Engineer: The target is an anti-sigma factor antagonist from Actinomycetota: MSGAEATEFSVETIGSAHGAPVLAVHGQADLHTAPELRAAITNAIDGGAKGMVVDLSEATFIDSMTLGVLLGAVKRLRPTGGKVGIVCVDPHIRRIFEITLLDRVFSIHTDRAGALAVADGSA

The starting nanobody, numbered sequentially rather than by an antibody scheme, is: QVQLVESGGGLVQPGRSLRLSCAASGYIALRSIMAWYRQAPGKQRELVASIFDIGIAVYADSVKGRFTISRDNGKNTVYLQMNSLKPEDTAVYYCNVILSGYWGQGTQVTVSS

Co-folded model of the target and the binder:
């Protein structure tokens, strides 16, 4: 069963110094991986992030637990006016945001540049 | 297993109010997103409002400003306060746990003079 490595879950944090960090999610994001994603978000906010981007371009699956983790980021950033931008190109994952109306809570973008413009406060 | 029971529907005159309740039995986890949908005769079921476990609520444009969704986690109950009802609000209203496939039986709301 060697094919699982290509879909193995990971979160990479990119560009955390002065701009909004990008949290690039790879693989299946679910209840088993939610603590790792929550830790990455917490570390970014504790490190001073005022907004962030979560890039789901390489995510193969998300569930309601993962959505809850992302909403936790919104709640943590709301007092300072911080925004969470989502990069999402997979139509099946985009549909989840549409059917839950979470596209009214997050800004949904097809690339990092658009999402960062919102998260950095320049849009 | 989750069971959802809607109540509070009825026949009311335009401009009046109704409050729908959705009582959930079983465990509805922190991951739950609760919603109200409605289906008018001959139409597809449409989302009315959704609420997240952290209290963020989102509304369809057709009901924004008139309807309020709320949640009592201690009672496992979700409510829909429907003010300024119009004939076009006539539908069966369904409670749903989003992404779970759990639906209630529906409660009829009829707005007619």
């Amino acid at each position: 069963m060697s094919g699982a490595e290509a879909t193995e879950f990971s979160v990479e944090t990119i560009g955390s110094a002065h701009g909004a960090p990008v949290l690039a999610v790879h693989g299946q994001a679910d209840l088993h991986t939610a603590p790792e994603l929550r830790a990455a978000i917490t570390n970014a906010i504790d490190g001073g992030a005022k907004g962030m981007v979560v890039d789901l371009s390489e995510a193969t699956f998300i569930d309601s637990m993962t959505l809850g983790v992302l909403l936790g980021a919104v709640k943590r950033l709301r007092p300072t006016g911080g925004k969470v931008g989502i990069v999402c190109v997979d139509p099946h994952i985009r549909r989840i945001f549409e059917i839950t109306l979470l596209d009214r809570v997050f800004s949904i973008h097809t690339d990092r540049a658009g999402a960062l413009a919102v998260a950095d406060g320049s849009a | 297993q989750v069971q959802l029971v809607e109540s509070g529907g009825g026949l009311v005159q335009p401009g009046r109010s109704l409050r729908l309740s959705c009582a959930a039995s079983g465990y509805i986890a922190l991951r739950s997103i609760m919603a109200w949908y409605r289906q008018a005769p001959g139409k597809q079921r449409e989302l009315v409002a959704s609420i997240f476990d952290i209290g963020i609520a989102v509304y369809a444009d057709s009901v924004k400003g008139r309807f309020t969704i709320s949640r009592d986690n201690g009672k496992n109950t979700v409510y829909l306060q429907m003010n300024s009802l119009k004939p076009e609000d006539t539908a069966v209203y369904y409670c749903n746990v989003i992404l779970s496939g759990y639906w209630g039986q529906g409660t009829q709301v009829t707005v007619s003079s």

Analyst: All structures and binding outcomes here are computed predictions, not measurements.

Engineer: The first trial is V58P/G101S, in the binder's CDR2 and CDR3. Neither old residue has known contacts, since the starting design has no reliable placement. What happens?

Analyst: Predicted affinity rises, making this the running best. Pro58 rests against the target's Leu101 and Arg104, while the binder's Ser101 makes no lasting contact. Either swap could be responsible.

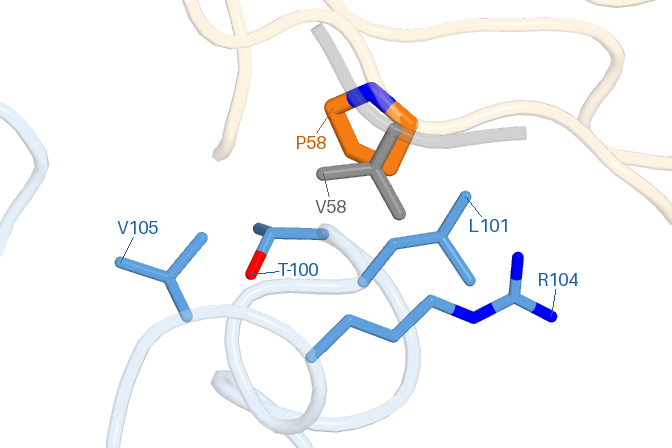
V58P beside target Leu101 and Arg104, with the old side chain gray, the new one orange and target residues blue. The close-ups each come from a single predicted structure, whose polar contacts are dashed; the description keeps to bonds found in a majority of the models.

Engineer: P58V/I98L removes that proline and changes CDR3's Ile98, which lies against target Thr100. How does it compare?

Analyst: It comes out ahead in the prediction, and both swaps carry forward. Val58 keeps target Leu101; Leu98 keeps Thr100 and adds a backbone hydrogen bond to Ser64. Binder Ile33, Leu47 and Phe52 gain packing, though Ser50 loses a hydrogen bond. The loops may simply settle more snugly.

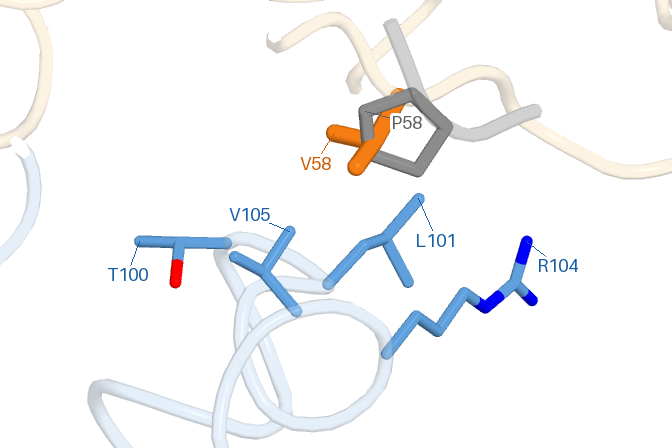
P58V near target Thr100, Leu101, Arg104 and Val105.

Engineer: L98M/L99V changes that Leu98 and its neighbour Leu99, which packs against target Ile96 and Thr100. What follows?

Analyst: It is expected to be a much weaker binder, with no dependable pose. Shorter, branched valine might underfill the hydrophobic patch, or flexible methionine might fit poorly.

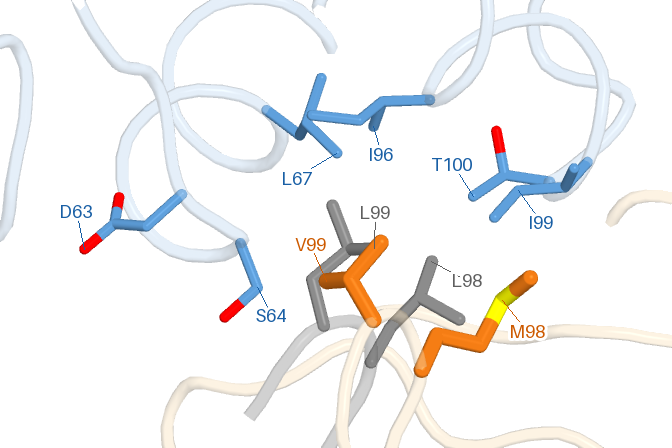
L98M/L99V among target Ser64, Leu67, Ile96 and Thr100.

Engineer: What about L30S/I54D? Neither Leu30 in CDR1 nor Ile54 in CDR2 touches the target steadily.

Analyst: The predicted effect is strongly negative, and the binder's placement becomes uncertain. The old contacts offer no explanation.

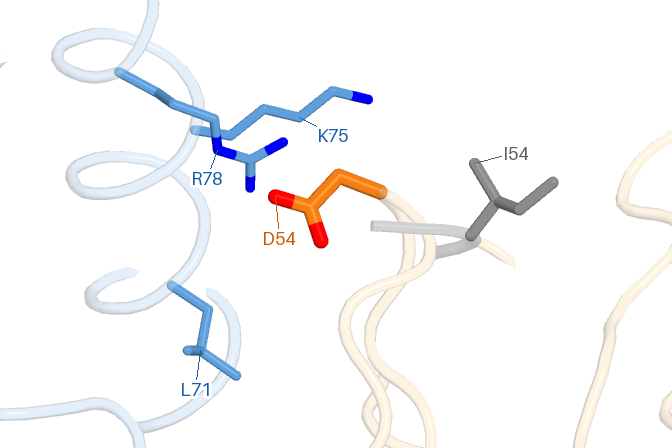
I54D overlaid on the earlier pose, near target Leu71, Lys75 and Arg78.

Engineer: And I54D alone, replacing the same unengaged isoleucine?

Analyst: Predicted affinity again falls sharply, without a trustworthy pose, so this swap suffices to do the damage. Binder Asp53 already forms a salt bridge with target Lys75, and an adjacent negative charge may disturb this arrangement of the loop.

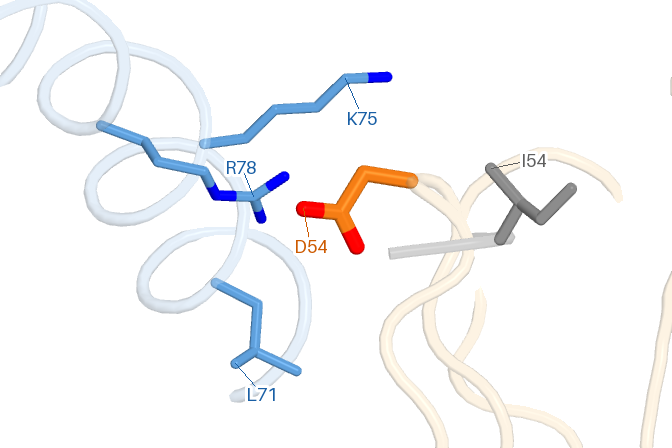
I54D alone, superimposed on the earlier pose by target Leu71, Lys75 and Arg78.

Engineer: Next is S32G/I33V/F52D. In CDR1, Ser32 grazes target Ser64 and Met65, and Ile33 packs against Leu67 and Leu71. CDR2's Phe52 covers target Gly68, Leu71 and Gly72.

Analyst: The set is predicted to destabilize the complex greatly, leaving no credible pose. Aspartate may be costly to bury against that nonpolar helix face, and glycine could loosen CDR1, but neither is isolated.

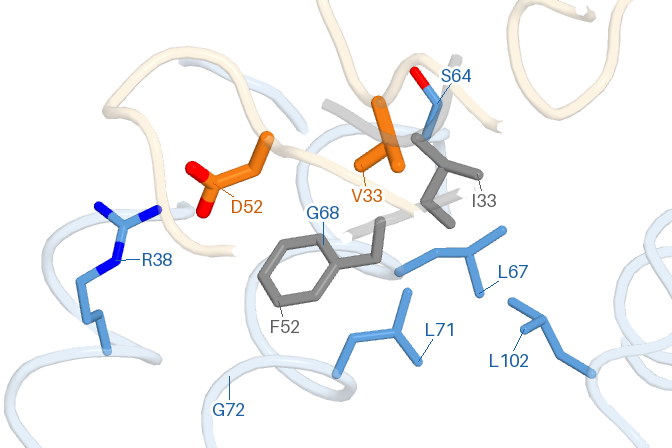
I33V and F52D facing target Leu67, Gly68, Leu71 and Gly72.

Engineer: L30S/I33V/F52S changes the same two packing residues, plus the unengaged Leu30. Where does it land?

Analyst: It is expected to be a stronger binder and becomes the running best. Val33 keeps target Leu67 and gains a backbone hydrogen bond to Ser64, Ser52 touches Leu71, and Ser30 stays free. Binder Ile54 now packs against target Gly72 and Lys75, with a backbone hydrogen bond to the lysine, while Asp53 loses its salt bridge. Smaller side chains plausibly let the loops approach the helix, though the credit cannot be divided.

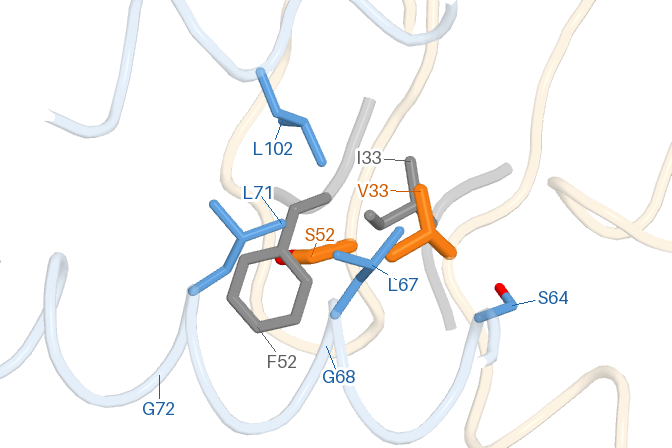
I33V and F52S beside target Ser64, Leu67, Gly68 and Leu71.

Engineer: Now I28V/I56Q/L98Y. CDR1's Ile28 brushes target Leu31, CDR2's Ile56 leans on Leu71 and Lys75, and Leu98 holds Ser64 and Thr100.

Analyst: This falls far behind in the prediction and has no convincing placement. Tyrosine might crowd the space at 98, or polar glutamine might serve target Leu71 poorly.

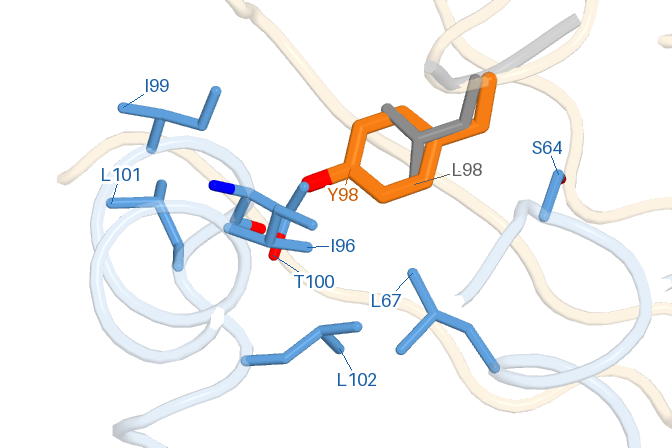
L98Y laid onto the earlier pose, near target Ser64, Leu67 and Thr100.

Engineer: What does V58P do by itself? Val58 sits against target Leu101.

Analyst: Predicted affinity drops steeply. Yet Pro58 touches target Leu101, Leu102 and Val105, and binder Ile56 also reaches Val105, so the contacts don't explain it. Proline may strain the backbone here, and the first trial's gain could have come from G101S or depended on different surroundings.

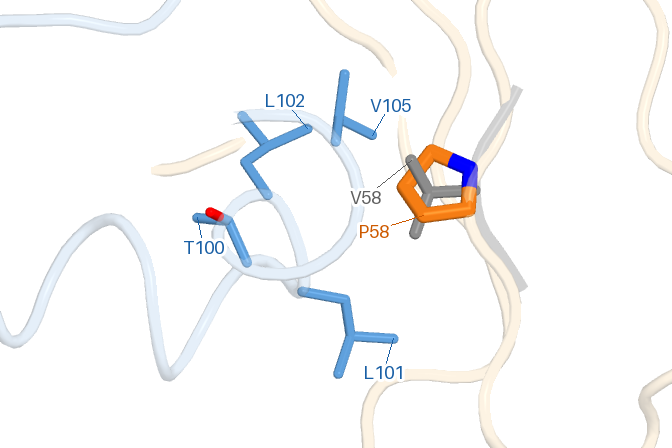
V58P next to target Leu101, Leu102 and Val105.

Engineer: Take S32Y/I56E/V97T. Ser32 skims target Ser64 and Met65, Ile56 packs against Leu71 and Lys75, and CDR3's Val97 just reaches Ser64.

Analyst: The prediction makes it a far weaker binder. Tyr32 packs against target Met65, Glu56 forms a salt bridge with Arg78, and Thr97 still grazes Ser64. However, Val33 loses target Leu67 and Leu98 loses its bond to Ser64. A peripheral charge pair probably cannot repay the lost central contacts.

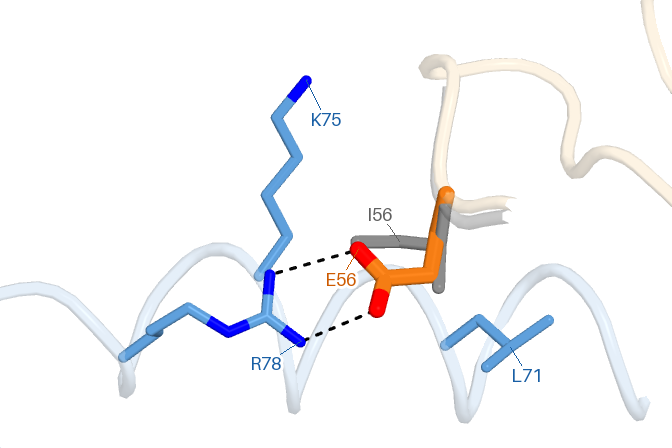
I56E with target Leu71, Lys75 and Arg78.

Engineer: How does I56Y fare, putting a ring where isoleucine meets target Leu71 and Lys75?

Analyst: Predicted affinity is essentially unchanged, so Ile56 stays. Tyr56 packs against target Leu71, Val74, Arg78 and Val105 and hydrogen bonds to Arg78, but binder Tyr59 loses its backbone bond to Arg104. Gain and loss may cancel.

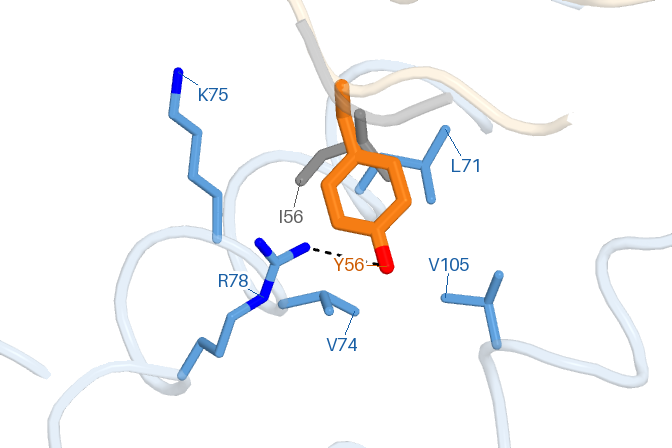
I56Y among target Leu71, Val74, Arg78 and Val105.

Engineer: I54D comes up again. In the running best, Ile54 packs against target Gly72 and Lys75 and makes a backbone hydrogen bond to the lysine.

Analyst: This time it is predicted to stabilize the complex, and it is kept. Asp54 retains the backbone bond and gives up the packing. No salt bridge appears, but the positive charge of target Lys75 and Arg78 may suit an acid now that the loop sits differently and Asp53 is unpaired. The same swap can reverse its effect when its neighbours change.

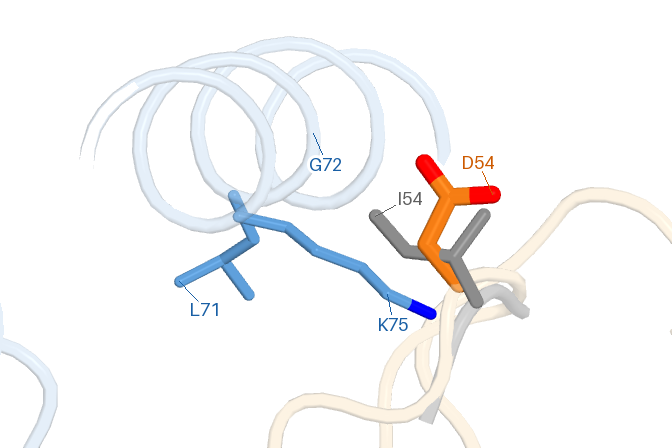
I54D by target Leu71, Gly72 and Lys75.

Engineer: Y27T/S32N alters CDR1, where Tyr27 rests on target Met65 and Ser32 lightly touches Ser64 and Met65. What is the effect?

Analyst: The predicted effect is negative. Asn32 packs against target Ser64 and hydrogen bonds to it and to Met65's backbone, but Thr27 loses steady contact. The aromatic cover on methionine may be worth more than those bonds.

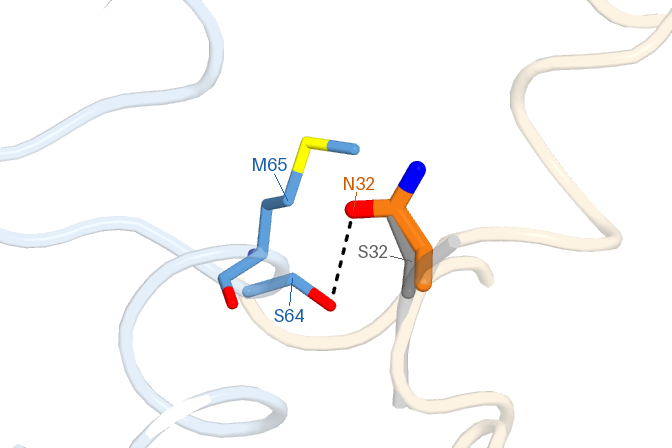
S32N beside target Ser64 and Met65.

Engineer: And S32V/S52N/I56T? Besides that lightly engaged Ser32, it replaces Ser52 on target Leu71, and Ile56 on Leu71 and Lys75.

Analyst: It comes out behind in the prediction. Val32 meets target Met65, and Asn52 packs against Gly68 and Leu71 while bonding to Gly68's backbone. Thr56 hardly reaches its partners, and the Val33 contact with target Leu67 and the Leu98 bond to Ser64 disappear. Extra bulk at 32 or 52 may push the loops outward.

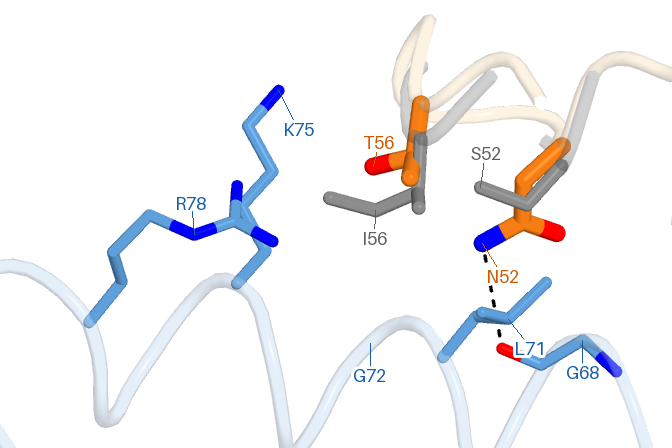
S52N and I56T along target Gly68, Leu71 and Lys75.

Engineer: S52V changes only the serine against target Leu71. What comes of it?

Analyst: Predicted affinity falls a long way. Val52 still touches Leu71, so the contacts reveal no cause. Although phenylalanine fitted an earlier arrangement, the present one may leave little room for a branched side chain.

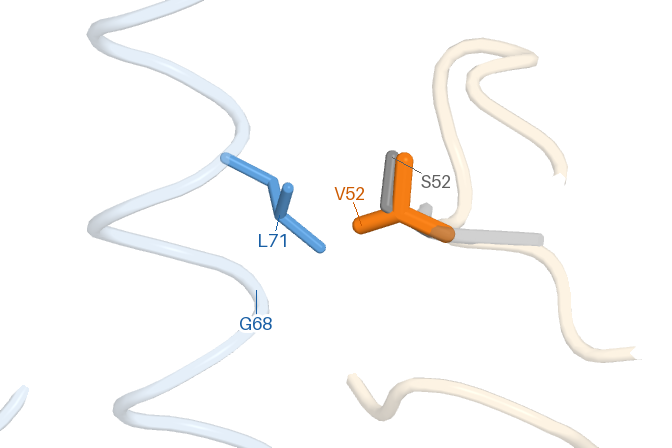
S52V facing target Gly68 and Leu71.

Engineer: R31W replaces a CDR1 arginine that packs against target Met65 and sits near the like charge of target Arg38. How does that go?

Analyst: The predicted effect is about neutral, and Arg31 stays. Trp31 packs against both residues and removes the like-charge pairing, which suggests any repulsion costs little.

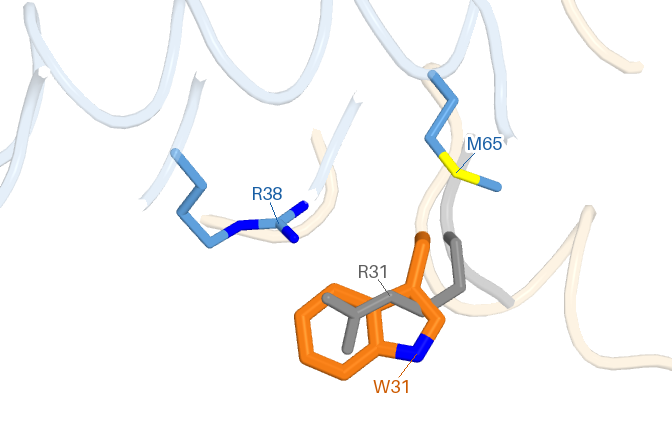
R31W near target Arg38 and Met65.

Engineer: Which design is best overall?

Analyst: The one from the twelfth trial, carrying L30S/I33V/F52S/I54D/I98L/G101S. It has a confidently modelled interface and is expected to be a much stronger binder than the start: QVQLVESGGGLVQPGRSLRLSCAASGYIASRSVMAWYRQAPGKQRELVASISDDGIAVYADSVKGRFTISRDNGKNTVYLQMNSLKPEDTAVYYCNVLLSSYWGQGTQVTVSS

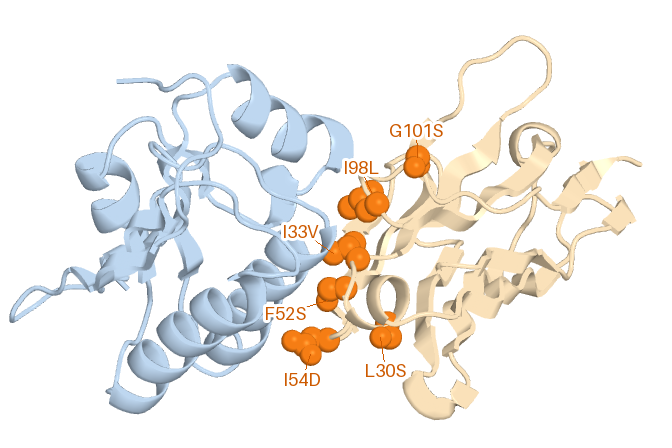
The final complex, with the target pale blue, the binder pale orange and side chains that differ from the start as orange spheres.

Engineer: So what does this target want from a binder?

Analyst: The predictions favor a close, largely hydrophobic fit. Binder Leu98 and Leu99 cover target Thr100, with Leu99 also reaching Leu67 and Ile96, while Leu47 and Val58 cover target Leu101. Val33 packs against target Leu67, and both it and Leu98 make backbone hydrogen bonds to Ser64.

Along the target's Leu71 helix, they favor small serine at binder position 52 and a sizeable hydrophobic residue at 56, either isoleucine or tyrosine. Aspartate at 54 helps near target Lys75, but only in the later loop arrangement. At the edges, binder Tyr27 covers target Met65, and Tyr59's backbone and the acidic Asp61 hold target Arg104.

In this arrangement, the predictions argue against proline at 58 and valine at 52. Less certainly, since those swaps come in groups, they disfavor replacing the CDR3 leucines or Tyr27, enlarging Ser32, or putting glutamine, glutamate or threonine at 56. New contacts seem a poor trade when they cost the grip on target Ser64 and Leu67.